The target was a helix-turn-helix protein from Chitinophagaceae, with the sequence: MTYSSLLRKLFLPTLYNMAKQIRNNKLLKGIAAVLKELREAKDVSQEEVYNDTNIHVGRIETAKANPTVSTLSALCKYFDISLSEFYKRVEGL

The starting binder was a nanobody, numbered sequentially along its chain: QLQLVESGGGLVQAGGSMRLSCAASRNVANFLMGWHRQAPGKQRELVAKITRFGAKYADSVKGRFTISRDNTKNTVYLQMNSLKVEDTAVYYCAAKDYMTDEDYWGQGTQVTVSS

The two are predicted to dock like this:
């Protein structure tokens, strides 16, 4: 086994795993849709959400970001909805 | 695609009441639904909107108009009470699909309030 072949074995799985992160586009679209609906109901802009929470929702609302559970929990508190009710709404799409 | 058809418009005396209906061609339970109006020589304005989380109203109609929905009939209503001459306009049903960000509009129904 050559030195070059060993380096490929050590690095390629890591790069491959980064490119293969779990991502559920249907779920991310559902999360985006419910967040947009909550923001519309509260009559606030994405900028107002950022000013109030320090969370940027733009990429979440275009389904481009995969937000953390903690980020979603904080947004749910801001919108006065439980995390369980939030996901109930997402799954009802 | 989604089609929206308004009905219920017409002529009504000031102080009267009228209910508009907007029939959607498919399920809109998860949509932003709204009523807009355009008076002669004016820009189209939001009158009322409804989501699964509540309804909002323009200040000019608050307390007089009520938006509601019946998801079993794919229909949105605008109950208009204590009508004024200044409520005279073409009323449009609108929908936004939050999944696609697509907007849909009906063709409008005329409401005329006479003194």
């Amino acid at each position: 086994m050559t030195y070059s072949s060993l380096l490929r074995k050590l690095f390629l799985p890591t790069l491959y795993n980064m490119a293969k992160q779990i991502r559920n586009n249907k779920l991310l679209k559902g999360i985006a849709a419910v967040l947009k609906e909550l923001r519309e109901a509260k009559d606030v802009s994405q900028e107002e959400v950022y000013n109030d929470t320090n969370i940027h929702v733009g990429r979440i609302e275009t389904a481009k970001a995969n937000p953390t559970v903690s980020t979603l929990s904080a947004l749910c508190k801001y919108f006065d909805i439980s995390l369980s009710e939030f996901y109930k709404r997402v799954e009802g799409l | 695609q989604l089609q929206l058809v308004e009905s219920g418009g017409g002529l009504v005396q000031a102080g009267g009441s009228m209910r508009l209906s907007c029939a959607a061609s498919r399920n809109v339970a998860n949509f932003l639904m709204g009523w807009h109006r355009q008076a002669p020589g004016k820009q189209r304005e939001l009158v009322a909107k409804i989501t699964r989380f509540g309804a909002k109203y323009a200040d000019s109609v608050k307390g007089r108009f009520t938006i509601s929905r019946d998801n079993t009939k794919n229909t949105v209503y605008l109950q208009m009470n204590s009508l004024k001459v200044e409520d005279t306009a073409v009323y449009y049903c609108a929908a936004k699909d939050y999944m696609t960000d697509e907007d849909y509009w009906g063709q409008g129904t005329q409401v005329t309030v006479s003194s």

All structures and outcomes below were computed predictions, and none was measured in an assay.

The double mutant N30S+L32I ranked far lower than the starting nanobody, which remained the parent sequence. In the binder's CDR1, N30 had rested against target L93 and L32 against target E40. The mutant could not be placed reliably on the target, and this comparison did not separate the two substitutions.

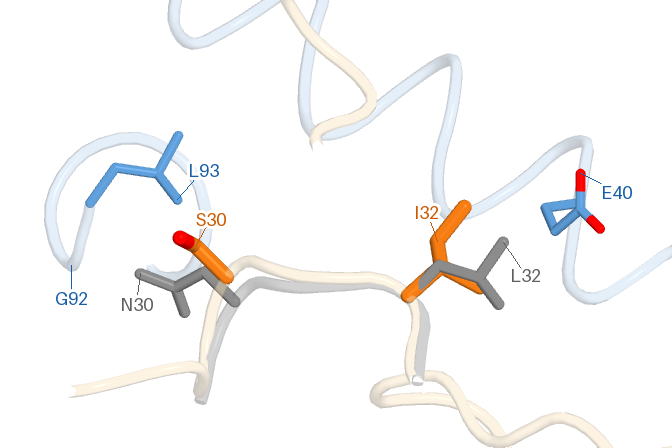
N30S+L32I is overlaid on the parent pose near target E40, G92 and L93, with old side chains gray, new ones orange and target residues blue. Dashes in these pictures mark polar contacts in a single prediction; the discussion ignores those that don't recur across predictions.

T51H, in CDR2, was predicted to be very harmful. The binder's small threonine had packed against target E37, whereas the histidine mutant had no dependable binding pose. A bulkier ring may not have fitted so close to the target helix.

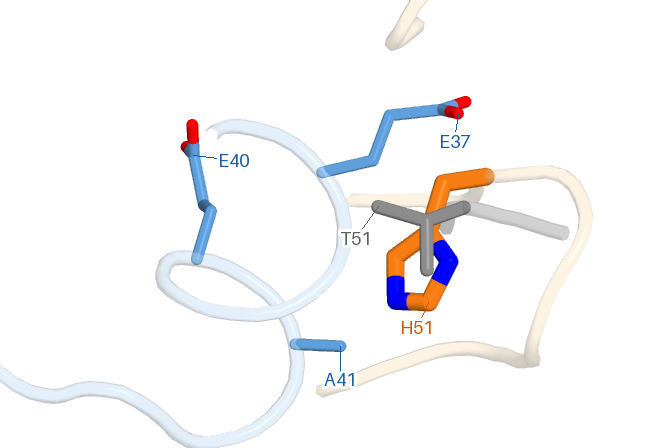
T51H is shown with target E37, E40 and A41.

Computed binding was essentially unchanged by M99W in CDR3. Tryptophan kept the methionine's contacts with target K29 and A33 and added G30, while binder N30 lost its contact with target L93. The site appeared to accept a larger hydrophobic side chain without net benefit, and the substitution was not kept.

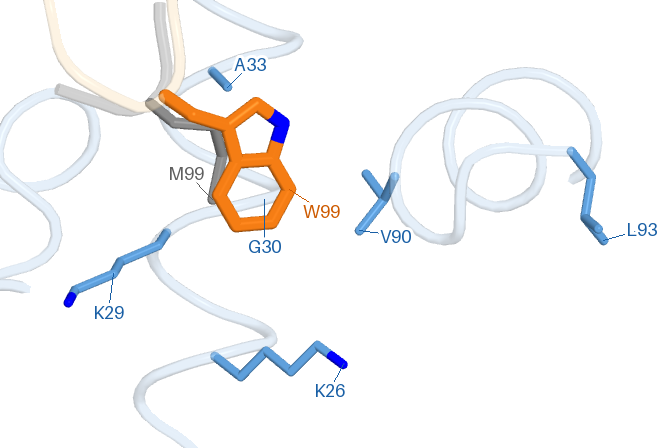
M99W is shown among target K29, G30, A33 and L93.

Y98R came out far behind in the prediction. The CDR3 tyrosine had lain across target A33, K36, E37 and E40, with a backbone hydrogen bond to K36. No convincing complex was modelled with arginine, whose charge may have suited the nearby acids but sat poorly beside target A33 and K36.

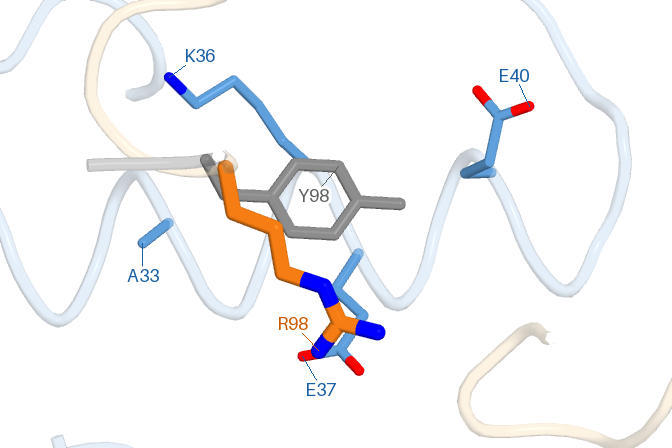
Y98R is overlaid on the parent pose beside target A33, K36, E37 and E40.

The CDR2 charge reversal K56E was predicted to diminish binding. Binder K56 had only grazed target A41, K42 and D43, yet the mutant's placement became uncertain. Such light contacts explained little, although repulsion between the new glutamate and target D43 was plausible.

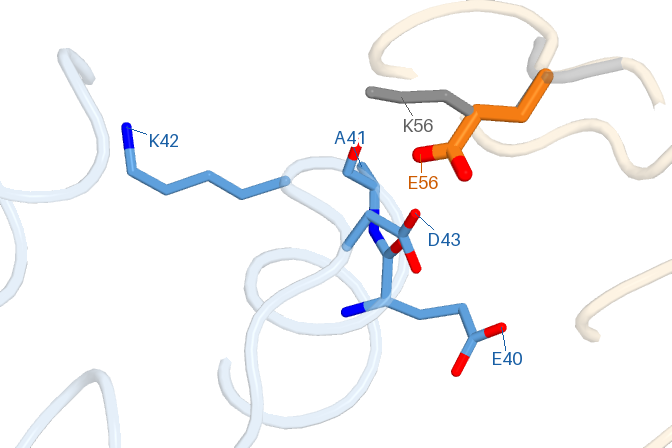
K56E is overlaid on the parent pose near target A41, K42 and D43.

With K49Q, computed binding went down sharply. This CDR2 lysine had packed against target E40 and formed salt bridges with both E40 and D43. A neutral glutamine could not replace that charge pairing, a likely reason why no reliable pose emerged.

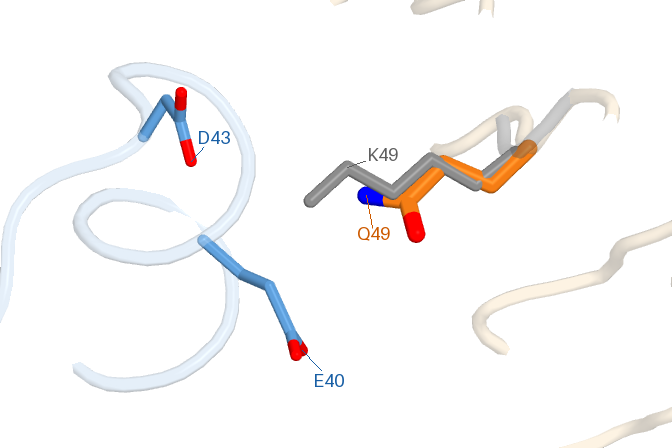
K49Q is shown facing target E40 and D43.

R52K+Y98S ranked far below the parent sequence. Binder R52, in CDR2, had packed against target E37 and R89 and held E37 through a salt bridge and a backbone hydrogen bond. Lysine kept the charge but changed its geometry, while serine removed most of the packing surface of binder Y98. Either could have accounted for the poorly defined complex.

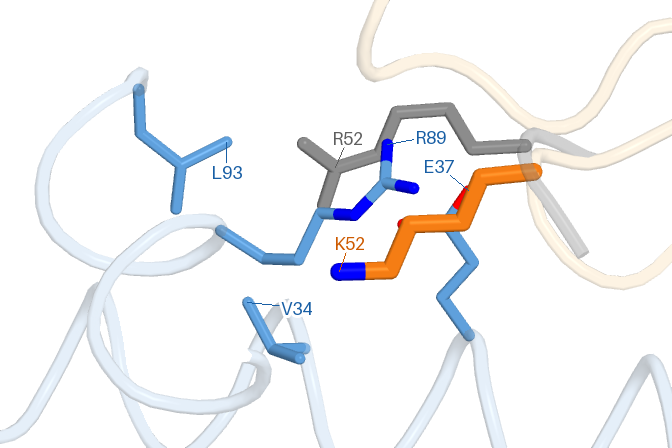
R52K from the double mutant is overlaid on the parent pose with target V34, E37, R89 and L93.

Y98H+M99Q was predicted to diminish binding greatly. Together, the two CDR3 residues had covered the target helix from K29 to E40, and the mutant found no clear position there. Both replacements were more polar, suggesting a loss of hydrophobic packing, though their separate effects were unresolved.

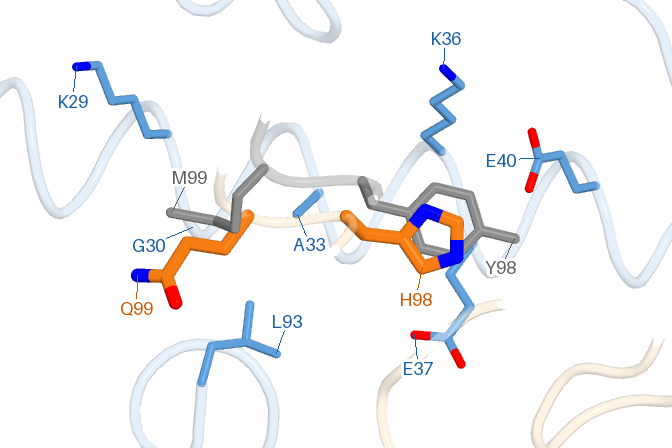
Y98H+M99Q is shown along target K29, A33, K36, E37 and E40.

N30S alone came out ahead in the prediction and entered the parent sequence. The shorter serine only brushed target E37 and L93, giving up the asparagine's packing on L93, while binder R52 gained a hydrogen bond to the backbone of target R89. A smaller CDR1 residue may have let CDR2 settle more favorably. The result also implicated L32I in the earlier N30S+L32I loss, perhaps because isoleucine branches closer to the backbone than leucine.

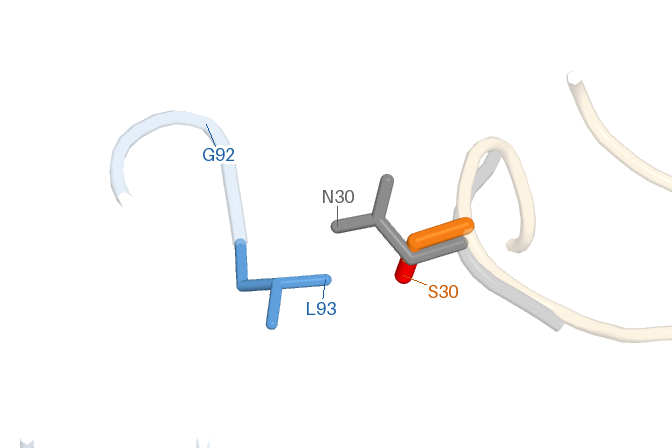
N30S is shown next to target G92 and L93.

Y98N ranked lower than the new parent sequence. Asparagine retained packing on target A33 and K36 and the backbone hydrogen bond to K36, but lost the contact with E37. Binder K49 also stopped packing on target E40, and binder R52 lost its bond to the target R89 backbone. The short polar side chain seemed to loosen the interface beyond its own site.

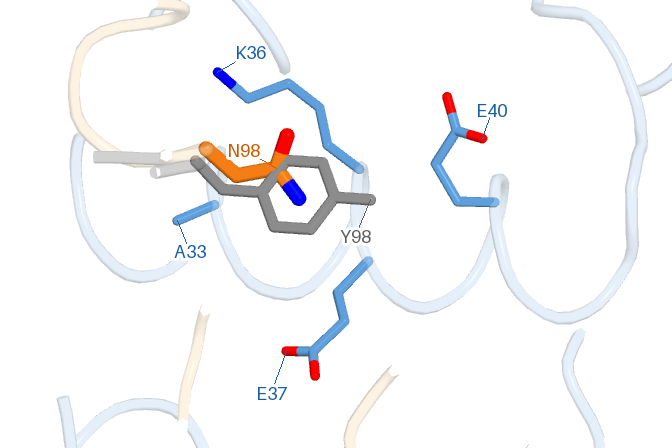
Y98N is shown with target A33, K36, E37 and E40.

On its own, R52K sent computed binding steeply down. The arginine's contacts with target E37 and R89 gave way to an uncertain pose. Positive charge was evidently not enough at this binder position, possibly because lysine lacked arginine's flat group with its several hydrogen bond donors.

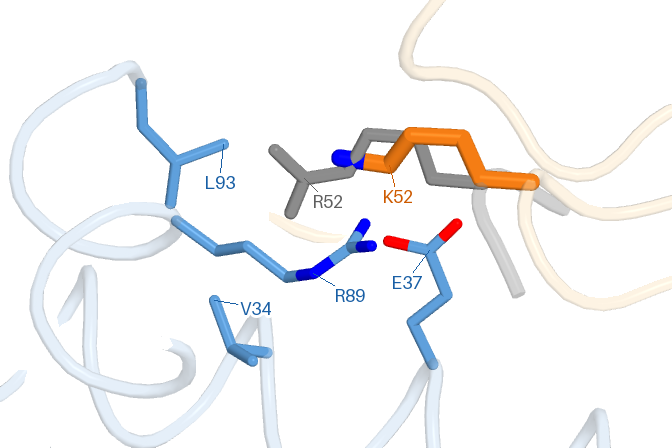
R52K is shown among target V34, E37, R89 and L93.

R52Y fell far behind the parent sequence in the prediction. Tyrosine could not reproduce the salt bridge to target E37, and no trustworthy complex was obtained. Although flat, its long, rigid side chain may have been the wrong shape for the space beside target E37 and R89.

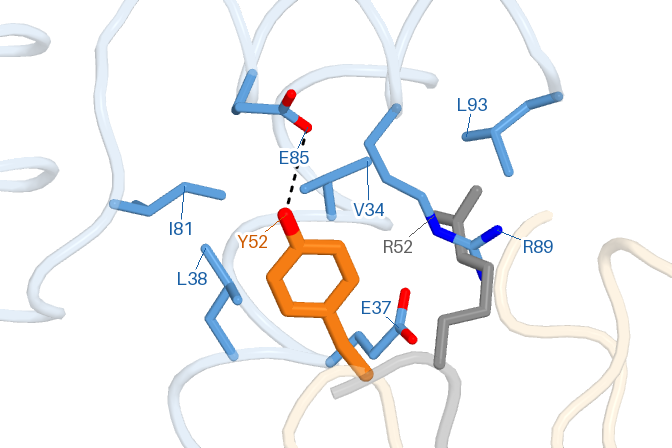
R52Y is shown near target E37, L38, I81, E85 and R89.

The prediction rated L32H as highly harmful. Binder L32 had packed against target E40, presumably along the nonpolar stem of the glutamate, and the histidine mutant was not docked with any certainty. Together with the result involving isoleucine, this suggested that the position depended on leucine's particular shape.

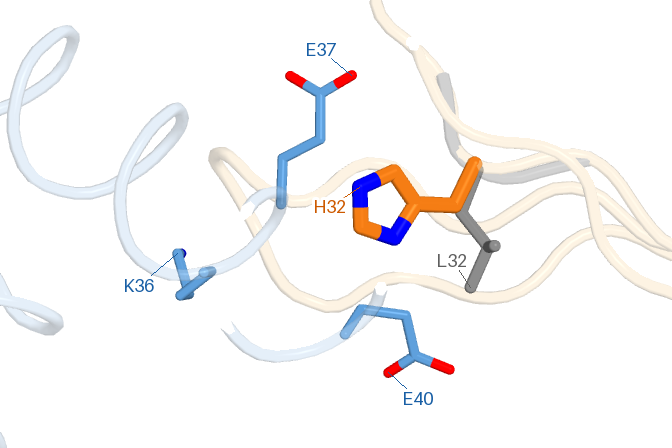
L32H is overlaid on the parent pose beside target K36, E37 and E40.

F53S caused a large drop in computed binding. The CDR2 phenylalanine had nestled among target V34, E37, L38, I81 and R89, a hydrophobic patch bordered by charged side chains. Serine was probably too small and polar to cover it, and the mutant lacked a well-defined pose.

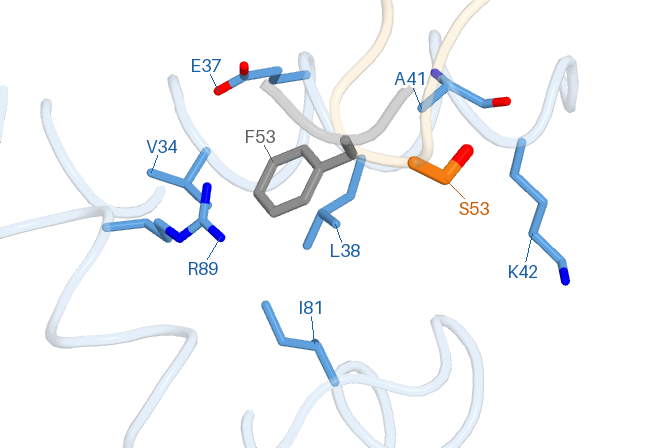
F53S is overlaid on the parent pose among target V34, E37, L38, I81 and R89.

L32R+F53A ranked much lower than the parent sequence. It replaced both the leucine against target E40 and the ring on the hydrophobic patch, leaving no credible binding arrangement. The loss agreed with earlier mutants at both binder positions but could not be assigned to either substitution.

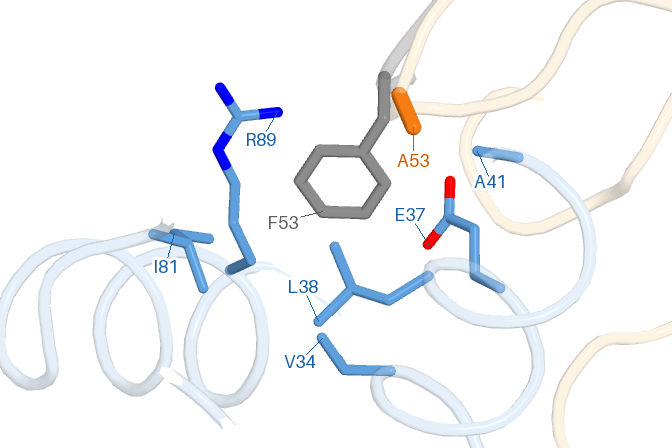
F53A from the double mutant is overlaid on the parent pose near target V34, L38, I81 and R89.

Y98L was predicted to boost binding and joined N30S in the parent sequence. Leucine preserved the tyrosine's packing on target A33, K36 and E37 and the backbone hydrogen bond to K36, while binder K49 ceased to pack on target E40. The contacts did not explain the gain, although a compact nonpolar side chain may have fitted the helix surface better.

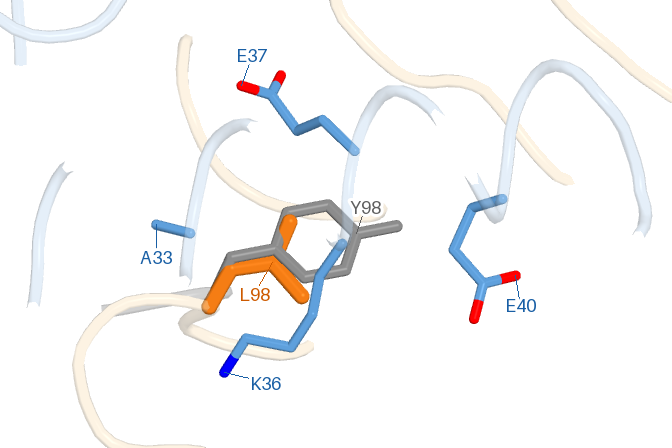
Y98L is shown against target A33, K36, E37 and E40.

Computed binding went up with R52H+M99F, and both substitutions were carried forward. Binder H52 kept the backbone hydrogen bond to target E37 and the packing on R89, but gave up the salt bridge and packing with E37. Binder F99 still touched target K29 and A33 and traded G30 for L93. Elsewhere, binder A29 gained a backbone hydrogen bond to target R89, binder T51 reached target A41, and binder L98 stopped packing on target K36. Neither substitution was tested alone, so neither could be credited, but the salt bridge at binder position 52 was dispensable in this combination.

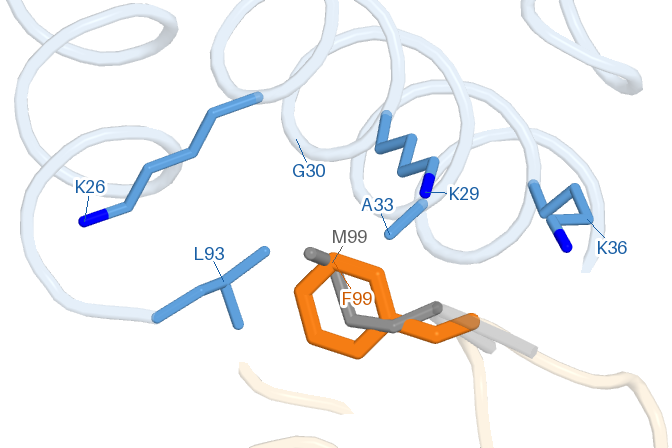
M99F from the double mutant is shown with target K29, G30, A33 and L93.

The reversion L98Y came out far behind in the prediction. Leucine had packed on target A33 and E37 with a backbone hydrogen bond to K36, whereas the tyrosine mutant could not be positioned reliably. Because earlier parent sequences had accommodated tyrosine, the interface with binder H52 and F99 may have left less room for its ring. Leucine was retained.

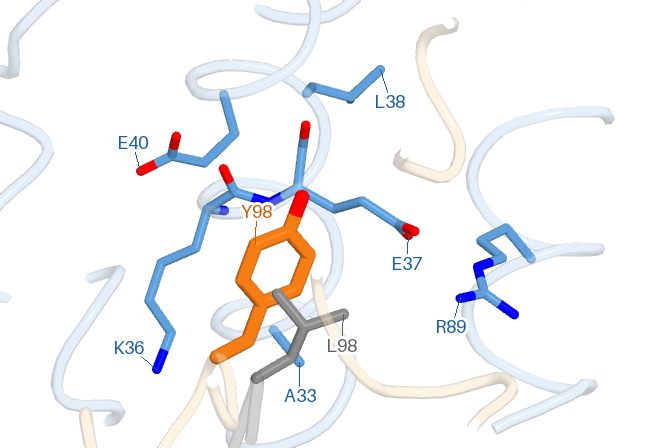
L98Y is overlaid on the parent pose near target A33, K36, E37 and E40.

The best design overall, N30S+R52H+Y98L+M99F, ranked far higher than the start and had a confidently predicted interface. Its sequence was: QLQLVESGGGLVQAGGSMRLSCAASRNVASFLMGWHRQAPGKQRELVAKITHFGAKYADSVKGRFTISRDNTKNTVYLQMNSLKVEDTAVYYCAAKDLFTDEDYWGQGTQVTVSS

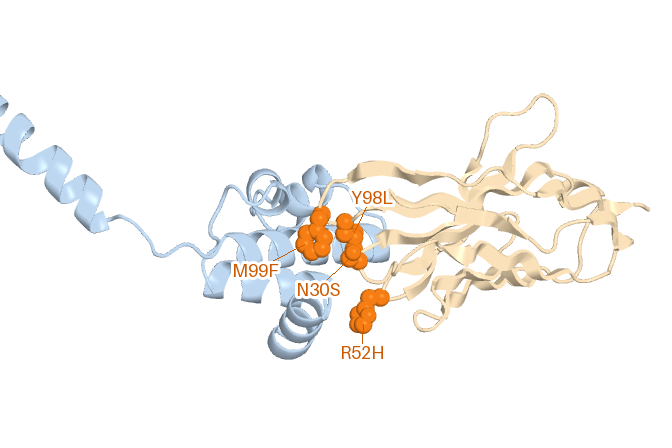
The whole final complex is shown with the target pale blue, the binder pale orange and the side chains that differ from the start as orange spheres.

Overall, the predictions favored hydrophobic packing along the target helix, supported by complementary charges. In the binder, the aromatic F53 covered the patch around target V34, L38 and I81, L32 lay against target E40, and a small T51 fitted beside target E37 and A41. A positive binder K49 paired with target E40 and D43, while binder D101, which was never varied, paired with target K36. Leucine was the best residue tried at binder position 98, position 99 accepted large hydrophobic side chains, and serine was preferred to asparagine at position 30. Binder position 52 accommodated arginine or, alongside F99, histidine, both with a backbone hydrogen bond to target E37.

The binder changes that the predictions disfavored were removing the positive charge at 49, introducing an acid at 56, placing a bulky histidine at 51, replacing L32, stripping the ring from 53, and using lysine or tyrosine at 52. At position 98, they argued against charged or small polar residues, and against tyrosine once H52 and F99 were present.